Client: An arginine stands out at this site on SdhE, the FAD assembly factor from Gammaproteobacteria.

The target sequence is: MTQKAKLKWHCRRGMRELDLLLEGFLVNRYKALSAADRAGFERLLDCRNEDLMTWLIDGGSPQDEQLAGIVDQIRTQYSS

My starting antibody Fv is: VH: QVQLQESGPGLVKPSETLSLTCTVSGFSVTKNLWHWVRQAPGKGLEWLGVIFGSEVTSYNTPFTSRLTISVDTSKNQFSLKLSSVTAADTAVYYCARTFRFLTDHWGQGTLVTVSS VL: EIVLTQSPDFQSVTPKEKVTITCRASQSVSSFLHWYQQKPDQSPKLLIKHASTLMSGIPSRFSGSGSGTDFTLTINSLEAEDAATYYCQQYLSTPDTFGQGTKLEIK

Predicted complex (target, then binder):
Amino acid sequence: MTQKAKLKWHCRRGMRELDLLLEGFLVNRYKALSAADRAGFERLLDCRNEDLMTWLIDGGSPQDEQLAGIVDQIRTQYSS
Amino acid sequence: QVQLQESGPGLVKPSETLSLTCTVSGFSVTKNLWHWVRQAPGKGLEWLGVIFGSEVTSYNTPFTSRLTISVDTSKNQFSLKLSSVTAADTAVYYCARTFRFLTDHWGQGTLVTVSS
Amino acid sequence: EIVLTQSPDFQSVTPKEKVTITCRASQSVSSFLHWYQQKPDQSPKLLIKHASTLMSGIPSRFSGSGSGTDFTLTINSLEAEDAATYYCQQYLSTPDTFGQGTKLEIK
Repeated sequence: MTQKAKLKWHCRRGMRELDLLLEGFLVNRYKALSAADRAGFERLLDCRNEDLMTWLIDGGSPQDEQLAGIVDQIRTQYSS
Repeated sequence: QVQLQESGPGLVKPSETLSLTCTVSGFSVTKNLWHWVRQAPGKGLEWLGVIFGSEVTSYNTPFTSRLTISVDTSKNQFSLKLSSVTAADTAVYYCARTFRFLTDHWGQGTLVTVSS
Repeated sequence: EIVLTQSPDFQSVTPKEKVTITCRASQSVSSFLHWYQQKPDQSPKLLIKHASTLMSGIPSRFSGSGSGTDFTLTINSLEAEDAATYYCQQYLSTPDTFGQGTKLEIK
């Protein structure tokens, strides 16, 4: 199983918008990320669904600077 | 203002492919979630599927083998193709937008009749 | 798939009366439930988001409540313009599902 296939599987959380946002970012942006930002995205996928919903949908921000950077990139890609 | 408008043939023969286009104005089709929903005459609403960006789709289980949703970014449109149609596919077809869990914009709907 | 069952299917109602429509989910959808109004020959209109929050421009006679599996849409003083079919929709997980609808008519 390729790295991208593993990540795609971890993007599937069972929550409609969340799954689509995470998979969309993986498909569209992951390959162009720096190694540090790729690691940040992989860390984000280990977070709880409640936290991801807060950050990606409801407008909160994580305290962790690496996670905050990735959350901002995902939100920017899918807002306005 | 975000506006959605369905277009396509109103009559399709059995076994052929139903093809509809939703033209989006006021917002980029590459953002947000774009849905197709249908309603058979006298029946309730049935969700068909969704596309996000240009490539990420999720289809309702009965339609996975027959349904394709795609995006044309140059025309700011997204489309539905439903193959091998029968009379059971006769319905009003709606396109709709979801933003932050809100399906707040719907097209006017277009009736597609499947008949010989 | 999460099945939503509405009750009643149909109700004939006198103006100014209180109307209650229920939606029961086959498994918890938390508060990820919308209510729509659909008038004849029109597209659905979002009334209440996230179980209980009225959309902008919706009259205050409409209200929603509930979480988990049991949800209620209430119209506290029915007006003639409220004659329509009402649908609940869960949006927690794919596939999105709708209730079968509740048709309200004015006596």

Consultant: That is Arg16, which forms a salt bridge with L:Asp96. Nearby, the heavy chain covers a helix bearing Glu17, Leu20 and Leu21. Every structure and outcome here is computed, and none is measured. H: and L: mark the binder's heavy and light chains, unprefixed residues are the target's, and numbering is sequential along each chain.

Client: The first trial is H:Phe27→Tyr/L:Asp96→Glu. It would impair recognition of the target. True?

Consultant: True, predicted recognition suffers badly. In the baseline, our best design so far, H:Phe27 in CDR-H1 rests on Ser80, while L:Asp96 in CDR-L3 pairs with Arg16. The variant has no reliable pose. Glutamate keeps the charge but may overreach, though the added tyrosine hydroxyl could also be responsible.

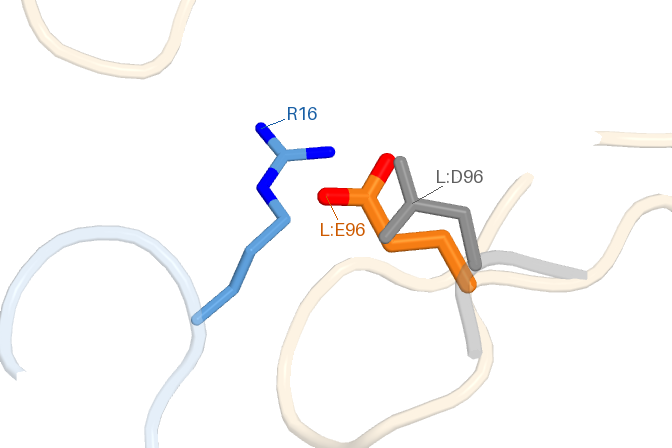
L:Asp96→Glu beside Arg16, with the variant laid onto the earlier pose, the old side chain gray, the new one orange and the target residue blue. Throughout, dashed lines are the polar contacts of just the one model drawn; the description keeps to bonds found in a majority of the models.

Client: True or false: H:Phe101→Leu strengthens binding.

Consultant: True, predicted binding improves, and this becomes the baseline. At this CDR-H3 position, leucine keeps the backbone hydrogen bond to Glu17 and the packing against Glu17, Met53 and Ile57. Elsewhere, H:Lys31 gains contact with Tyr78 and Ser79, and H:Asn32 bonds backbone to backbone with Tyr78, although H:Leu33 leaves Glu17. The smaller hydrophobic side chain may let CDR-H1 settle against the target's tail.

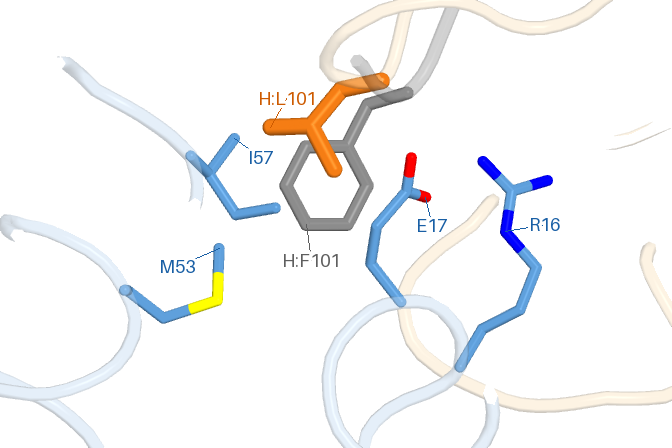
H:Phe101→Leu with Arg16, Glu17, Met53 and Ile57.

Client: True or false: compared with the baseline, L:Asp96→Gln changes binding very little.

Consultant: False; predicted binding deteriorates sharply. Aspartate pairs with Arg16, whereas the glutamine variant cannot be placed with confidence. A neutral amide is probably a poor substitute for that negative charge.

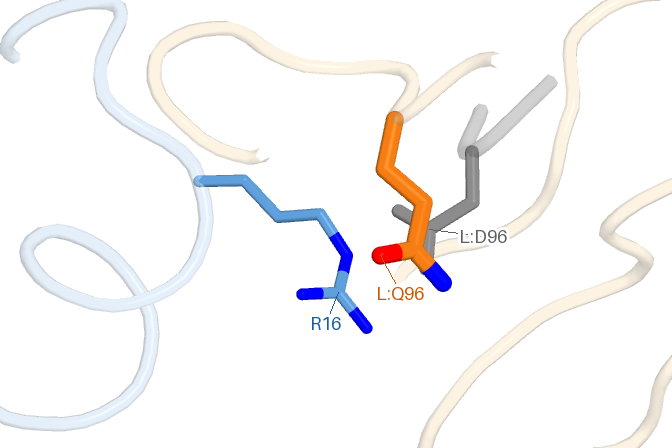
L:Asp96→Gln beside Arg16.

Client: With L:Asp96→Ser, would you expect a stronger or weaker binder?

Consultant: Much weaker, by prediction. Serine still touches Arg16 but cannot form the salt bridge. The recently gained contacts of H:Lys31 and H:Asn32 also vanish, while H:Phe27 returns to Ser80 and H:Leu33 to Glu17. Merely touching the arginine seems insufficient.

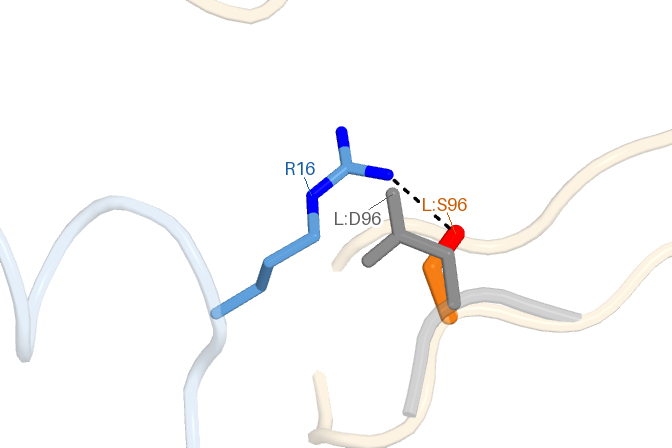
L:Asp96→Ser beside Arg16, with the old binder laid onto the new pose.

Client: H:Lys31→Ala/L:Tyr91→Trp would impair recognition. True?

Consultant: True, and the computed loss is large. H:Lys31 hydrogen-bonds to the Thr76 backbone and lies along Tyr78, Ser79 and Ser80, while L:Tyr91 in CDR-L3 only grazes Arg16. No trustworthy pose emerges afterward. Alanine lacks lysine's reach and tryptophan may crowd the arginine, but their effects cannot be separated.

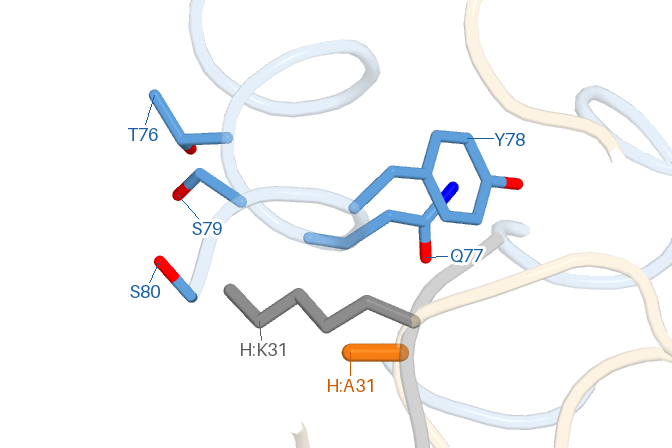
H:Lys31→Ala with the target stretch from Thr76 to Ser80.

Client: True or false: L:Pro95→Ser strengthens binding.

Consultant: False; modelled binding gets far weaker. Neither residue keeps steady contact with the target, and H:Leu33 even regains Glu17, so the contacts don't explain it. Proline's rigidity may hold CDR-L3 in a shape that presents its neighbors to Arg16.

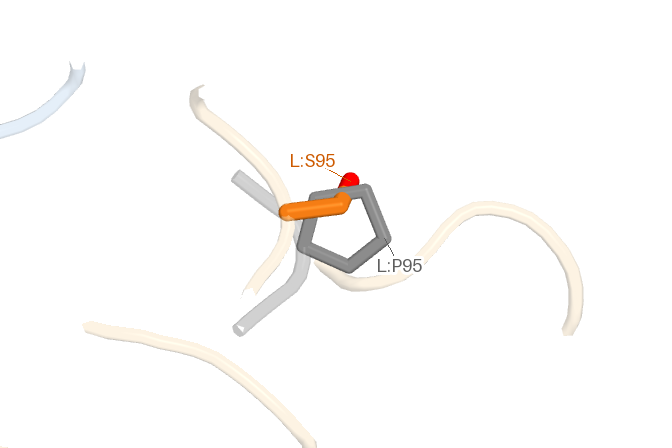
L:Pro95→Ser, with no target residue close enough to be drawn.

Client: True or false: L:Thr94→Gly makes very little difference to binding.

Consultant: False; predicted binding deteriorates. Threonine in CDR-L3 leans against Arg16, which glycine hardly reaches. H:Asn32 also loses a hydrogen bond to the Tyr78 backbone, though H:Leu33 picks up Glu17. Removing the side chain probably costs packing and may loosen the loop.

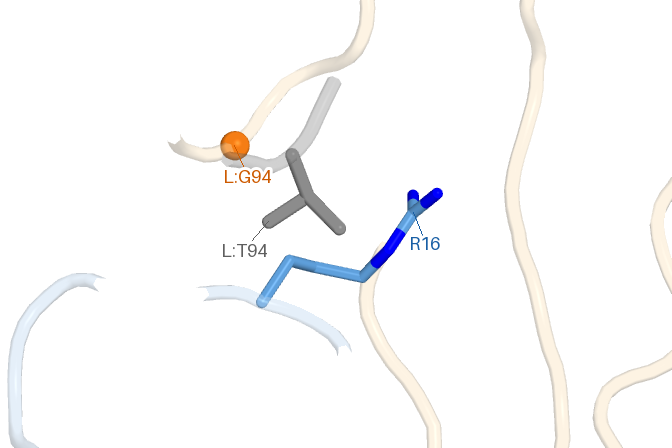
L:Thr94→Gly beside Arg16.

Client: Would H:Phe99→Leu/H:Arg100→Gly give a stronger or weaker binder?

Consultant: Far weaker, in the prediction. In CDR-H3, H:Phe99 sits against Ser79, and the H:Arg100 backbone hydrogen-bonds to Tyr78. The variant's placement is uncertain. Glycine could in principle keep a backbone bond, so extra flexibility, the missing aromatic ring, or both may be the cause.

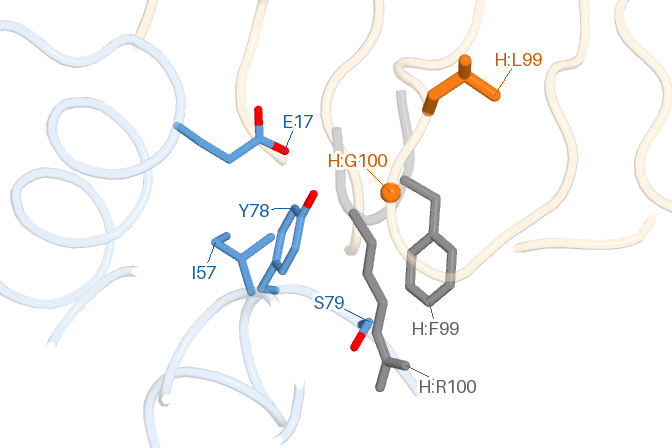
H:Phe99→Leu/H:Arg100→Gly laid onto the earlier pose, with Glu17, Ile57, Tyr78 and Ser79.

Client: L:Leu92→Gln would impair recognition. True?

Consultant: True, recognition is predicted to decline. This CDR-L3 position keeps its backbone bond with Arg16 but loses its packing against Met15. H:Lys31 also leaves Ser79 and L:Thr94 leaves Arg16, while H:Leu33 gains Glu17. Methionine's greasy side chain likely suits leucine better than a polar amide.

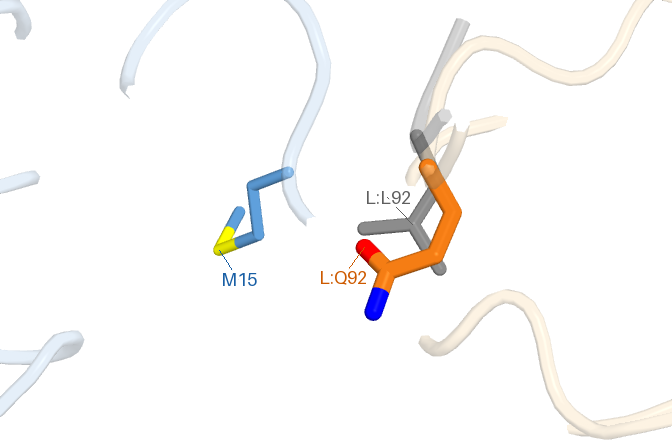
L:Leu92→Gln beside Met15.

Client: True or false: H:Leu33→Tyr strengthens binding.

Consultant: False; computed binding gets much weaker. This CDR-H1 leucine nestles against Leu20 and Tyr78, and with tyrosine there is no dependable pose. The space may be too tight for a long, rigid ring with a polar tip.

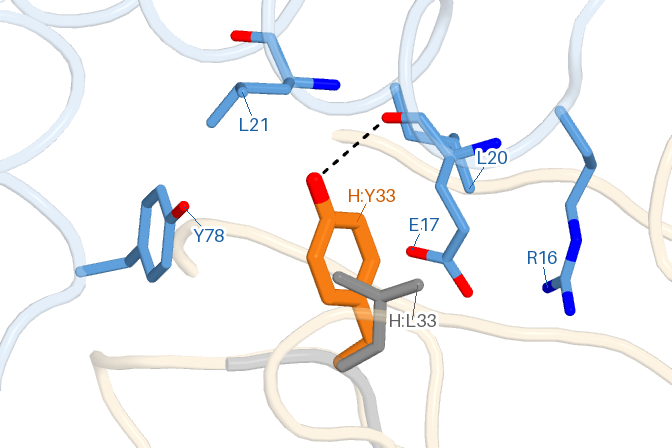
H:Leu33→Tyr with Arg16, Glu17, Leu20, Leu21 and Tyr78.

Client: True or false: H:Lys31→Asn leaves binding close to the baseline.

Consultant: False; predicted binding falls steeply. Lysine's bond to Thr76 and its packing along the tail give way to glancing contact with Gln77, Tyr78 and Ser79. H:Asn32 loses its hydrogen bonds to Tyr78 too. H:Leu33 and H:Arg100 gain contact with Glu17, and H:His35 with Arg16, without making up the difference. Asparagine seems too short to secure the tail.

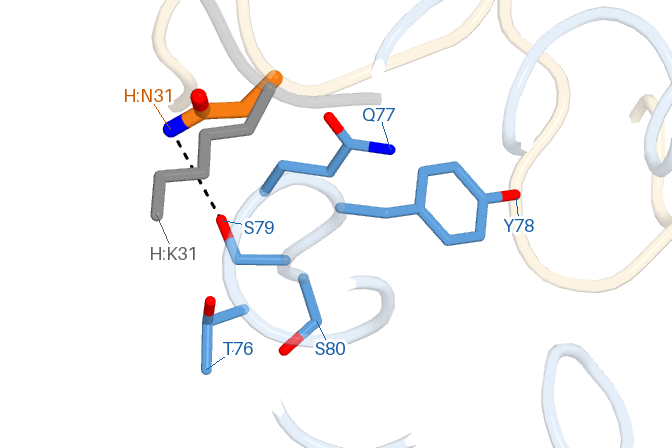
H:Lys31→Asn with Thr76, Gln77, Tyr78, Ser79 and Ser80.

Client: With L:Gln89→Pro, would you call the result stronger or weaker?

Consultant: Neither; predicted binding is comparable, and the baseline keeps glutamine. At the start of CDR-L3, it only brushes Arg16, and proline makes no lasting target contact. That marginal touch apparently contributes little.

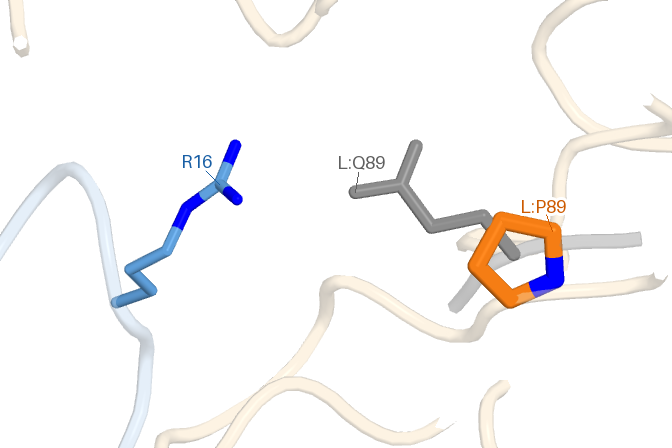
L:Gln89→Pro near Arg16.

Client: H:Asn32→His/L:Thr94→Leu would impair recognition. True?

Consultant: Not true; predicted recognition improves greatly, and both changes join the baseline. Histidine in CDR-H1 keeps the backbone-to-backbone bond with Tyr78 but gives up asparagine's side-chain bond. Leucine stays against Arg16 and also reaches Leu20. The H:Leu101 backbone gains a bond to Arg16, H:Leu33 regains Glu17, and H:Lys31 leaves Ser79. Better hydrophobic coverage by L:Leu94 would fit the decline with glycine there, but neither change is tested alone, so the credit belongs to the pair.

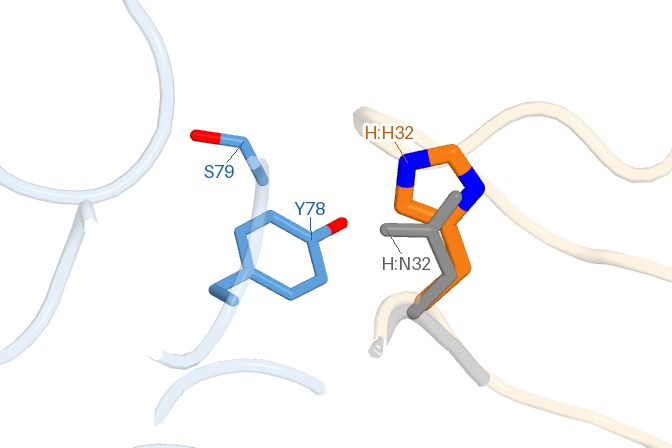
H:Asn32→His with Tyr78 and Ser79.

Client: True or false: H:Phe52→Tyr strengthens binding.

Consultant: True, modelled binding improves, and the change is carried forward. The CDR-H2 ring still covers Leu20, Leu21, Gly24 and Tyr78. It loses contact with Gln77 but adds a hydrogen bond to the Tyr78 backbone. The hydroxyl probably supplies a polar anchor while the ring preserves the hydrophobic fit.

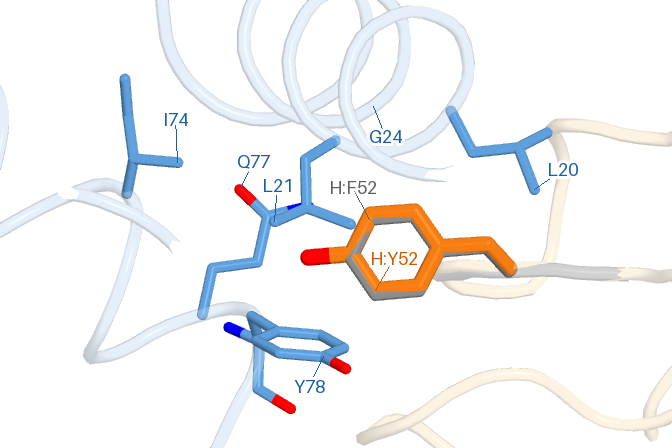
H:Phe52→Tyr with Leu20, Leu21, Gly24, Ile74, Gln77 and Tyr78.

Client: Would H:Thr98→Ile/L:Tyr91→Val make a stronger or weaker binder?

Consultant: Much weaker, as predicted. H:Thr98 in CDR-H3 and L:Tyr91 both skim Arg16 and Glu17, and the threonine also skims Tyr78. Both replacements press against Arg16, while the H:Gly53 backbone loses its bond to Asn28. Nonpolar groups may suit the arginine's charged end poorly, or disturb how the loops support each other. The contacts don't settle which change is responsible.

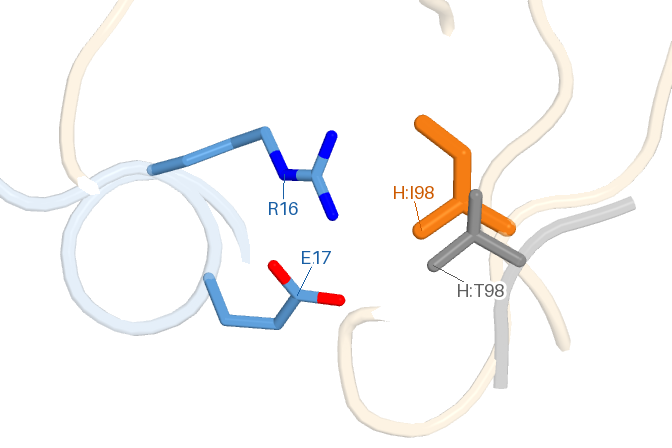
H:Thr98→Ile with Arg16 and Glu17.

Client: Which design comes out best overall?

Consultant: The one carrying H:Asn32→His/H:Phe52→Tyr/H:Phe101→Leu/L:Thr94→Leu. It is predicted to bind far better than the start, with a confidently modelled interface.

Its sequence is: VH: QVQLQESGPGLVKPSETLSLTCTVSGFSVTKHLWHWVRQAPGKGLEWLGVIYGSEVTSYNTPFTSRLTISVDTSKNQFSLKLSSVTAADTAVYYCARTFRLLTDHWGQGTLVTVSS VL: EIVLTQSPDFQSVTPKEKVTITCRASQSVSSFLHWYQQKPDQSPKLLIKHASTLMSGIPSRFSGSGSGTDFTLTINSLEAEDAATYYCQQYLSLPDTFGQGTKLEIK

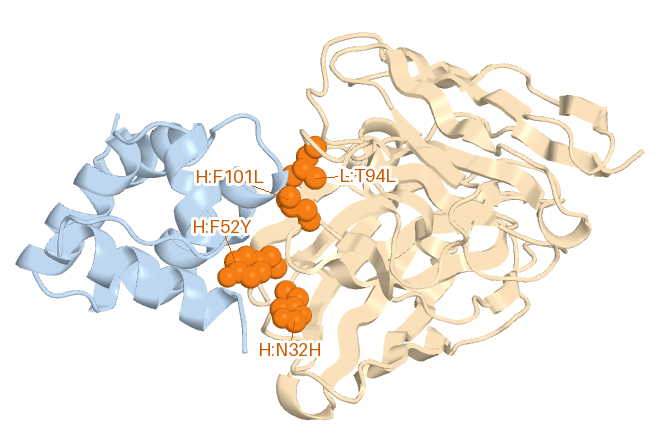
The whole final complex, with the target pale blue, the binder pale orange and the side chains that differ from the start as orange spheres.

Client: So what does this target want from a binder?

Consultant: Around Arg16, the predictions favor a short acidic partner at L:Asp96, with L:Pro95 beside it and hydrophobic side chains nearby: L:Leu92 against Met15 and L:Leu94 reaching Leu20. The support for L:Leu94 comes jointly with H:His32.

On the hydrophobic surfaces, they favor moderate size at H:Leu101 against Met53 and Ile57, and at H:Leu33 against Leu20 and Tyr78. H:Tyr52 adds a ring over the helix and a hydroxyl within reach of the target's backbone. Along the tail, they favor the long side chain of H:Lys31, with backbone hydrogen bonds to Tyr78 from H:His32 and H:Arg100.

They argue against neutralizing L:Asp96, shortening H:Lys31, enlarging H:Leu33, making L:Leu92 polar, or introducing flexible residues into CDR-L3. The paired changes involving H:Thr98, H:Phe99, H:Arg100 and L:Tyr91 also fare poorly, so the predictions favor keeping those residues, although their individual roles remain unresolved.